Student: A phenylalanine on the target lies against both helices of the starting binder. What are these two proteins? Here are their sequences.

Target: MAHKEKLTFDSGVFEALLLKSNYDFSEILKNIAFLKSYKKDGHITTDDINQAIPKTLQDNIFDLTQFVLNGKIDEARELIRDLRLQGEDEIKLIAIMLGQFRMFLQVSILASQGKNEQQTVTALSDYLGRRVNPYQVKFALRDSRTLSMPFLKKALAVLIETDYAIKTGTYDKAYLFDIAILKIAHEHH

Starting binder: SIKIQIKIKKMILRKYFQKYLDYADELEDDEDDEEIKIIVKELQEKIKALAKIIVDLKMELEAQ

This is the structural model for those sequences.
Amino acid sequence: MAHKEKLTFDSGVFEALLLKSNYDFSEILKNIAFLKSYKKDGHITTDDINQAIPKTLQDNIFDLTQFVLNGKIDEARELIRDLRLQGEDEIKLIAIMLGQFRMFLQVSILASQGKNEQQTVTALSDYLGRRVNPYQVKFALRDSRTLSMPFLKKALAVLIETDYAIKTGTYDKAYLFDIAILKIAHEHH
Amino acid sequence: SIKIQIKIKKMILRKYFQKYLDYADELEDDEDDEEIKIIVKELQEKIKALAKIIVDLKMELEAQ
């Protein structure tokens, strides 16, 4: 008889797994497989899941965007500080933020064309040439309903200008990133 | 309440995933078992559907 480890989770750790996997079947399977190899006894604690499946940069930028859009500037600044201590590069942070705001704009345009949620998932998947995670699209649809097109265009312009300024090396890139965040927050408020 | 529904459905999802993994391991040992293939596929579809329901409930809760 083959000896196979079953995963056991401390309280709340299975929920953390679901959140880190965006409730996506393929991602959950990938993460479960990794956890099995990470812990031989199969018992997953909070420390285990945080070390084995650390919060991605994409997840951090999603949180940062939510803080900025909700006017939680102190929380946004603390998250930016933490990302810098982790050695994250502002060029990469800006690129991910651009992607997030482009998705908001694309979803807003599709909604203005009368597309429903499923049509939106299909259109984005066709446009990008890859399967888009429906969970992420559902969040983008929700967030885009409360954001105006003029705001989204201004936020994109700020991010594009900041990307250019960082790449030309005129000012300190940490300074430029912080200013971009404040500009977007001020424009939304 | 929506919070209780989410909690119960997460518990069910955990149970479905464990069953899926058990049958998938069994299928790996006997790749020709057509009955197990059907069970694995049905569990996969149940998992995907339940995850979608949980996400919908979470979004409903946030809208309150």

Tutor: The target sequence comes from a Streptococcus DNA-directed DNA polymerase, and its partner is a 64-residue minibinder. That ring is target F25, which meets F17 and Y20 on the binder's first helix and Q44, I47 and K48 on its second. Every structure and binding outcome here is computed, with nothing measured at the bench. Each variant is built on the baseline, the best design so far.

Student: What happens with I4M and Y20W?

Tutor: That variant is predicted to bind worse than the start. Binder I4, in the first helix, has no lasting contact with the target, while Y20 rests on target F25 and L29. Tryptophan may be too bulky there, but the variant cannot be placed reliably on the target, and either replacement could be responsible.

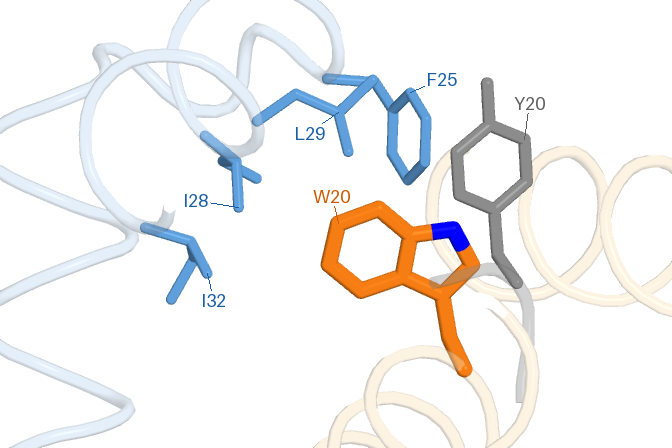
Y20W beside target F25, I28, L29 and I32, with the old side chain gray, the new one orange and target residues blue. Here and below, any dashes link polar atoms that lie close in one sampled model; the text goes by what most predictions agree on, which may be fewer bonds.

Student: How about K3E with K52M?

Tutor: It is a poorer predicted binder. Neither binder lysine, K3 in the first helix or K52 in the second, touches the target consistently, and the variant has no dependable placement. The contacts don't explain this result.

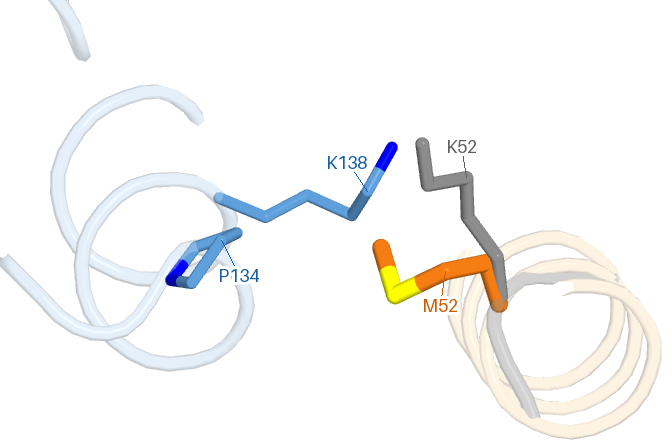
K52M near target P134 and K138, with the variant overlaid on the earlier design's pose.

Student: And V55W with E62L?

Tutor: The pair is predicted to bind worse. On the binder's second helix, V55 nestles against target Y23, Y135 and K138, and E62 forms a salt bridge with target R142. Tryptophan could crowd the valine's space, and leucine has no charge to pair with arginine.

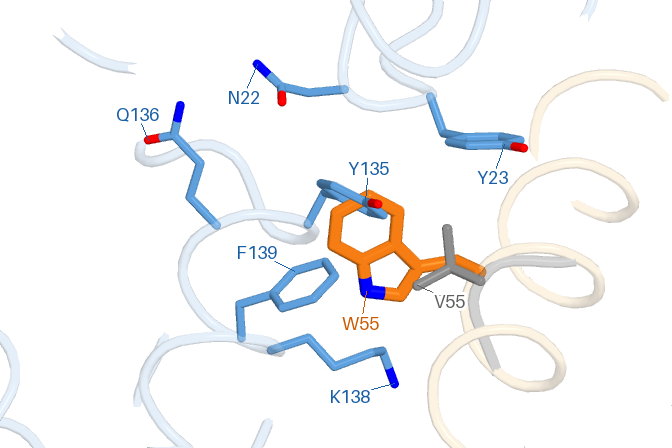
V55W among target Y23, Y135, K138 and F139, overlaid on the earlier design's pose.

Student: What do F17Q and A51H do?

Tutor: They make a far poorer predicted binder. Binder F17 lies in a hydrophobic patch of target F25, I28, L29 and I32, while A51, on the second helix, only grazes target Y23. A polar glutamine probably suits that patch badly, though the larger histidine may also contribute.

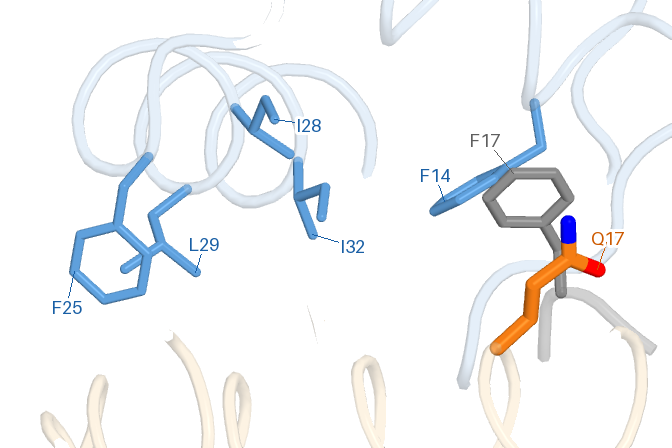
F17Q facing target F14, F25, I28, L29 and I32.

Student: What about D56H alone?

Tutor: It is predicted to bind far worse. Binder D56, in the second helix, makes a salt bridge with target K138, and with histidine there no convincing complex emerges. This replacement is isolated, so the loss belongs to it. The likely reason is that a mostly neutral ring cannot stand in for a carboxylate beside lysine.

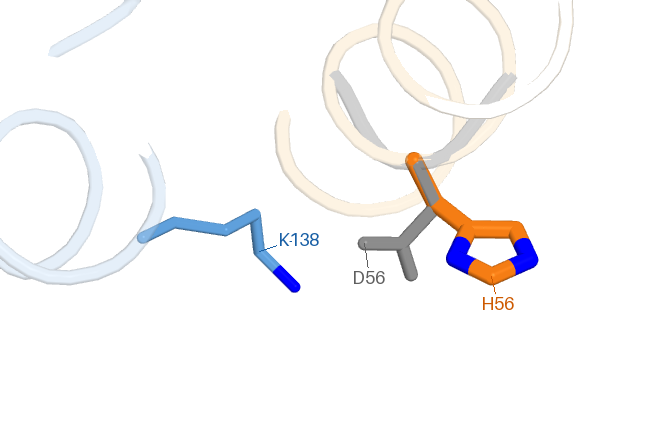
D56H next to target K138, with the variant superimposed on the earlier pose.

Student: How do K10F and I54M fare?

Tutor: Together they are predicted to bind worse. Binder K10, in the first helix, lies along target E15 and pairs with its charge, and I54, in the second, leans on target Y23. Phenylalanine cannot keep that salt bridge, a plausible cost, but its effect can't be separated from the methionine's.

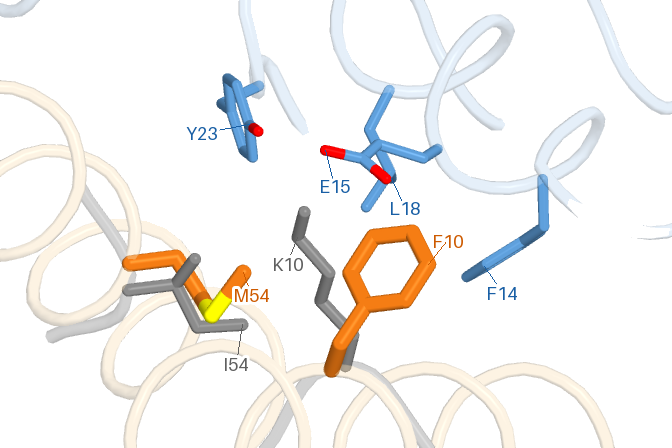
K10F and I54M with target F14, E15, L18 and Y23.

Student: Suppose the replacements are I47M and K48I.

Tutor: The result is a much poorer predicted binder. Both original binder residues press against target F25. Although the new side chains are hydrophobic, one trades a branched shape for a flexible one and the other does the reverse, which may spoil the fit around the ring. The variant's position is too uncertain to confirm that.

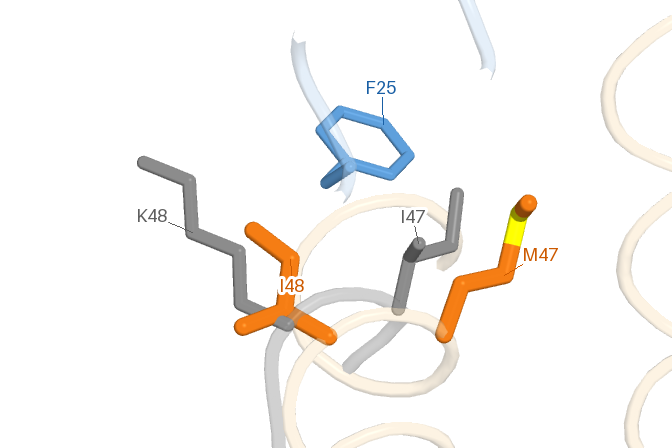
I47M and K48I around target F25.

Student: What does D25E do?

Tutor: This variant is predicted to bind worse. Binder D25, in the first helix, sits against target K4 and makes a backbone hydrogen bond with it. Glutamate keeps the charge and adds a methylene, so the extra length may disturb that close arrangement in this baseline.

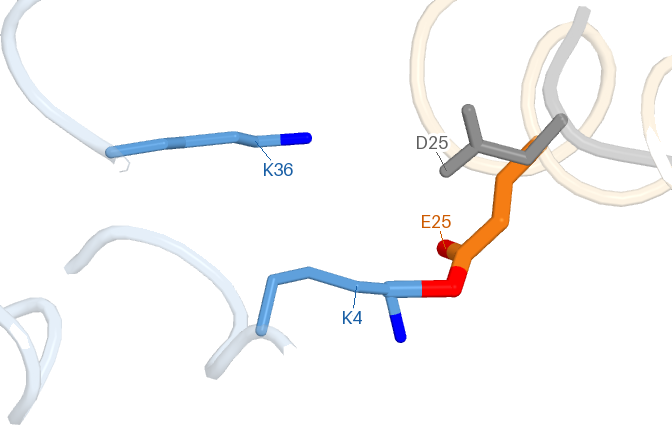
D25E with target K4 and K36.

Student: And Q18E with E62H?

Tutor: Predicted binding is about unchanged, so the start remains the baseline. Binder Q18, in the first helix, touches target K6, whereas E18 finds no regular partner. Binder position 62 exchanges its salt bridge with target R142 for packing against target F139. Either the old contacts matter little or the new one compensates.

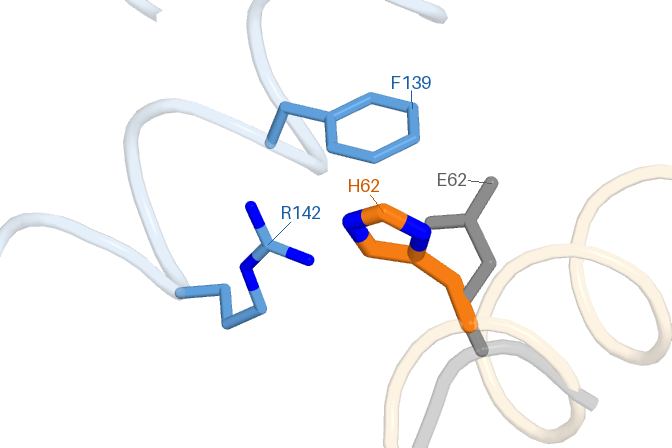
E62H alongside target F139 and R142.

Student: What comes of M59D?

Tutor: A poorer predicted binder. Binder M59, late in the second helix, spreads over target K138, F139 and R142. An acid might look attractive near those positive charges, but methionine probably serves to cover the ring and the nonpolar stems of lysine and arginine, which a short, charged aspartate does badly.

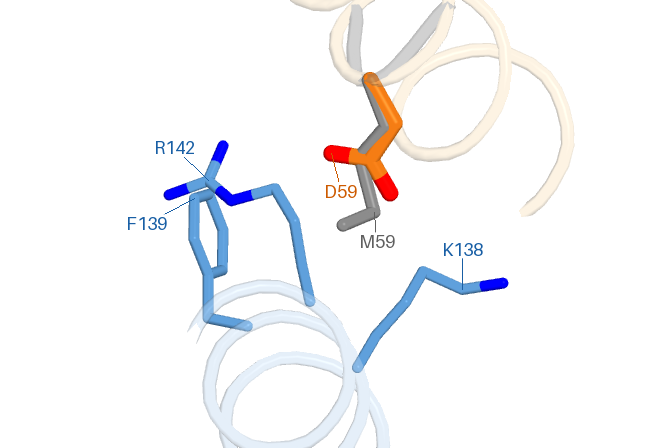
M59D by target K138, F139 and R142, shown on the earlier design's pose.

Student: What about L21G and E62R?

Tutor: That combination is predicted to bind far worse. Binder L21, in the first helix, contacts target I32. Glycine removes that side chain and tends to loosen helices, while arginine at binder position 62 would put a positive charge near target R142. Either or both could account for the drop.

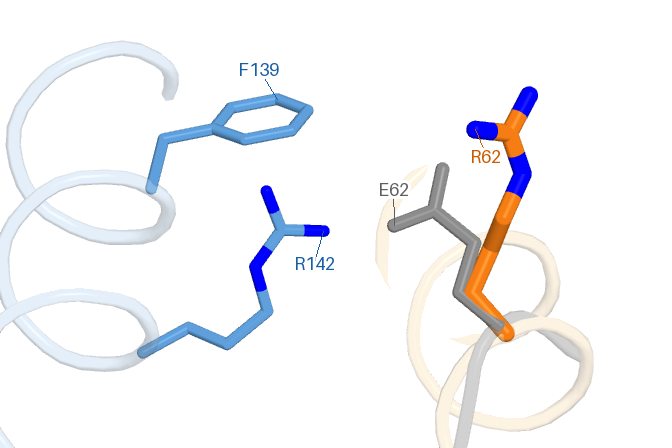
E62R near target F139 and R142, superimposed on the earlier pose.

Student: How does R14A with K52M turn out?

Tutor: It is predicted to bind better, and both replacements enter the baseline. In the first helix, binder R14 lies against target F9 and F14, and alanine keeps only F14. Binder M52 reaches target Y135 and K138, where the lysine has no stable contact.

The rest of the interface shifts too. Binder F17 leaves target F25, L29 and I32 and picks up L17, binder L21 gains target F9, and binder I47 gains target L18. Perhaps the small alanine lets the helix resettle while methionine adds packing. Since K52M with K3E is a poorer predicted binder, methionine can't simply take the credit.

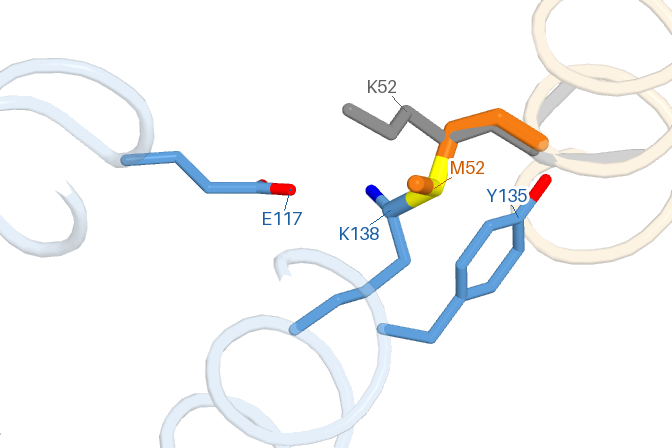
K52M with target E117, Y135 and K138, the old binder overlaid on the new pose.

Student: What does K10R do on that baseline?

Tutor: It gives a better predicted binder and is carried forward. Like lysine, binder R10 lies along target E15 and forms a salt bridge with it, and elsewhere binder A24 now meets target L29. Arginine's broad guanidinium group may engage the carboxylate more effectively. A preference for positive charge here would also fit the variant containing K10F.

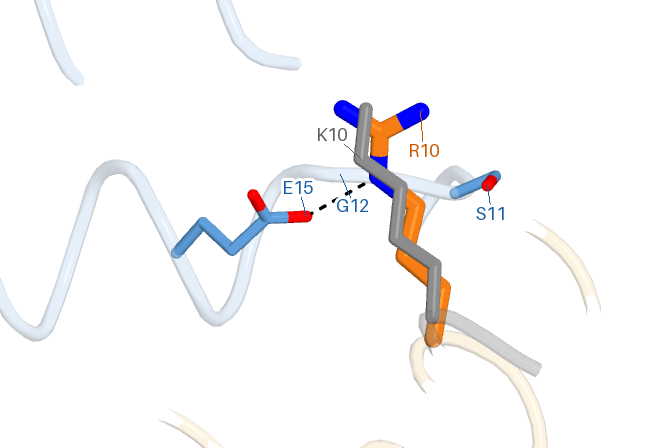
K10R beside target S11, G12 and E15.

Student: And F17L with M52K?

Tutor: This variant is predicted to bind much worse. In the baseline, binder F17 sits among target F14, L17, L18 and I28. Binder M52 covers target P134, Y135 and K138, with a backbone hydrogen bond to Y135. Leucine may underfill the ring's space, and lysine returns a positive charge near target K138, but their shares of the loss are unknown.

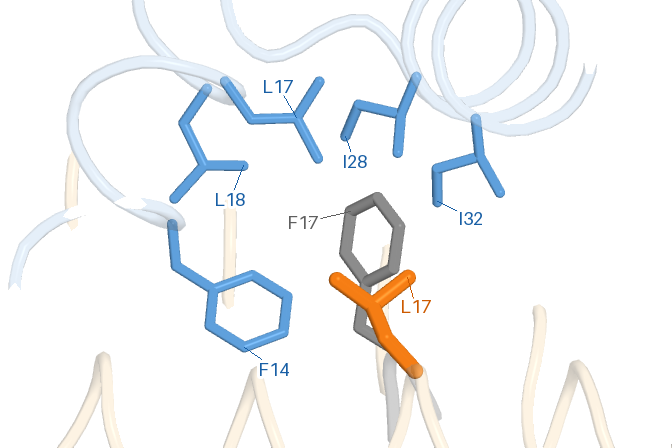
F17L among target F14, L17, L18, I28 and I32.

Student: What happens when D25E comes with K48T?

Tutor: That is a far better predicted binder, and it becomes the baseline. By this stage binder D25 only brushes target K36, and the longer E25 forms a salt bridge with it. Binder K48 contacts target F25 and Y135, with a backbone hydrogen bond to Y135, while T48 just skims target F25 and P134. Binder M52 gains target Y23 and binder V55 gains target Y135, although binder L13 loses target L18 and binder D56 comes near the like charge of target E117.

D25E alone is predicted to bind worse on the starting design, where that position faces target K4. The shifted interface may now suit glutamate, or the smaller threonine may let the second helix settle. No variant separates these explanations.

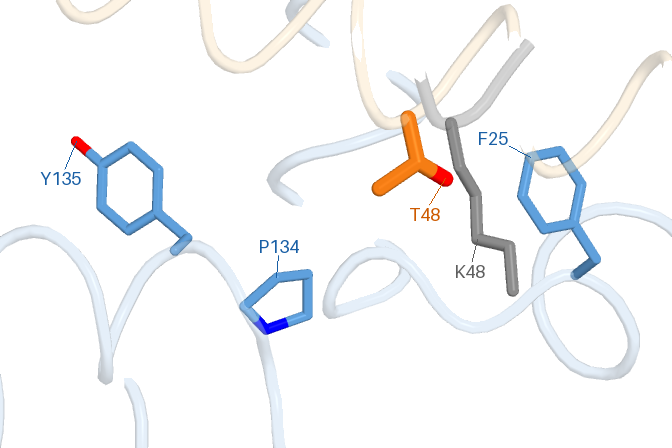
K48T near target F25, P134 and Y135.

Student: How about L13R with F17T?

Tutor: They are predicted to bind far worse, so the baseline stays. On the first helix, binder L13 rests on target F14, and binder F17 on target F14, L17, L18 and I28. A charged arginine and a small, polar threonine probably cover this hydrophobic surface poorly, though the variant yields no trustworthy structure to inspect.

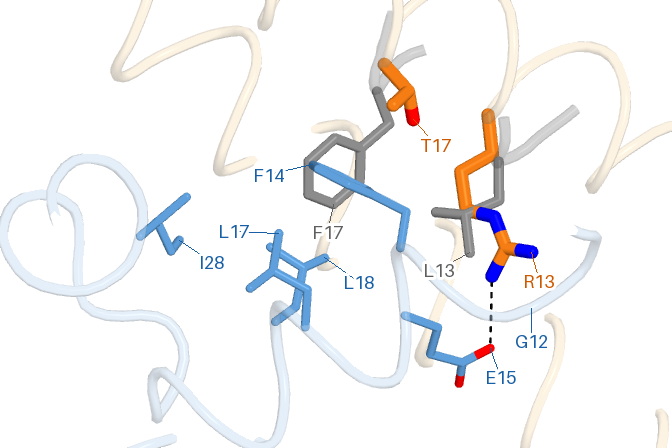
L13R and F17T facing target F14, E15, L17, L18 and I28.

Student: Which design is best overall?

Tutor: The one carrying K10R, R14A, D25E, K48T and K52M, which is predicted to bind far better than the start and has a confidently modelled interface.

Its sequence: SIKIQIKIKRMILAKYFQKYLDYAEELEDDEDDEEIKIIVKELQEKITALAMIIVDLKMELEAQ

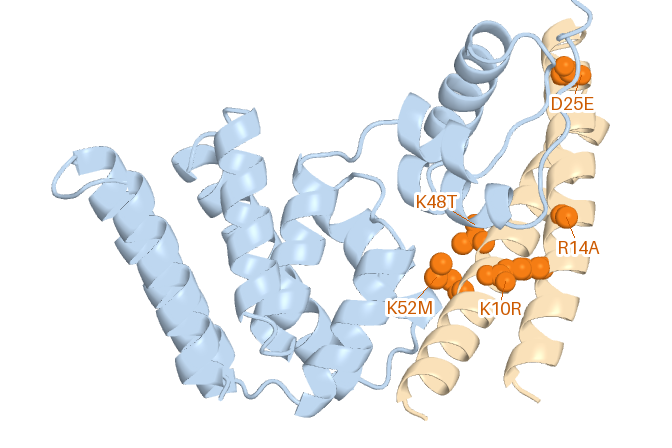
The whole final complex, with the target pale blue, the binder pale orange and side chains that differ from the start as orange spheres.

Student: So what does this target want from a binder?

Tutor: The predictions favor a hydrophobic center with complementary charges around it. On the binder's first helix, that means an aromatic F17 against target F14, L17, L18 and I28, supported by binder L13, Y20 and L21. On the second, binder I47 meets target L18 and F25, while nonpolar M52, V55 and M59 cover the area around target Y135, K138 and F139. Small residues at binder positions 14 and 48 belong to favored variants, though each arrives with another replacement.

For charge, they favor arginine at binder position 10 opposite target E15, which binder K58 also pairs with, and aspartate at 56 opposite target K138. In the final arrangement, binder E25 and D22 pair with target K36 and K6 respectively.

They disfavor histidine at binder position 56 and aspartate at 59. With less certainty, because the replacements come in pairs, they also argue against giving up the ring at 17, placing tryptophan at 20 or 55, or putting glycine at 21. A replacement that fails on one baseline can still belong to a better predicted binder on another.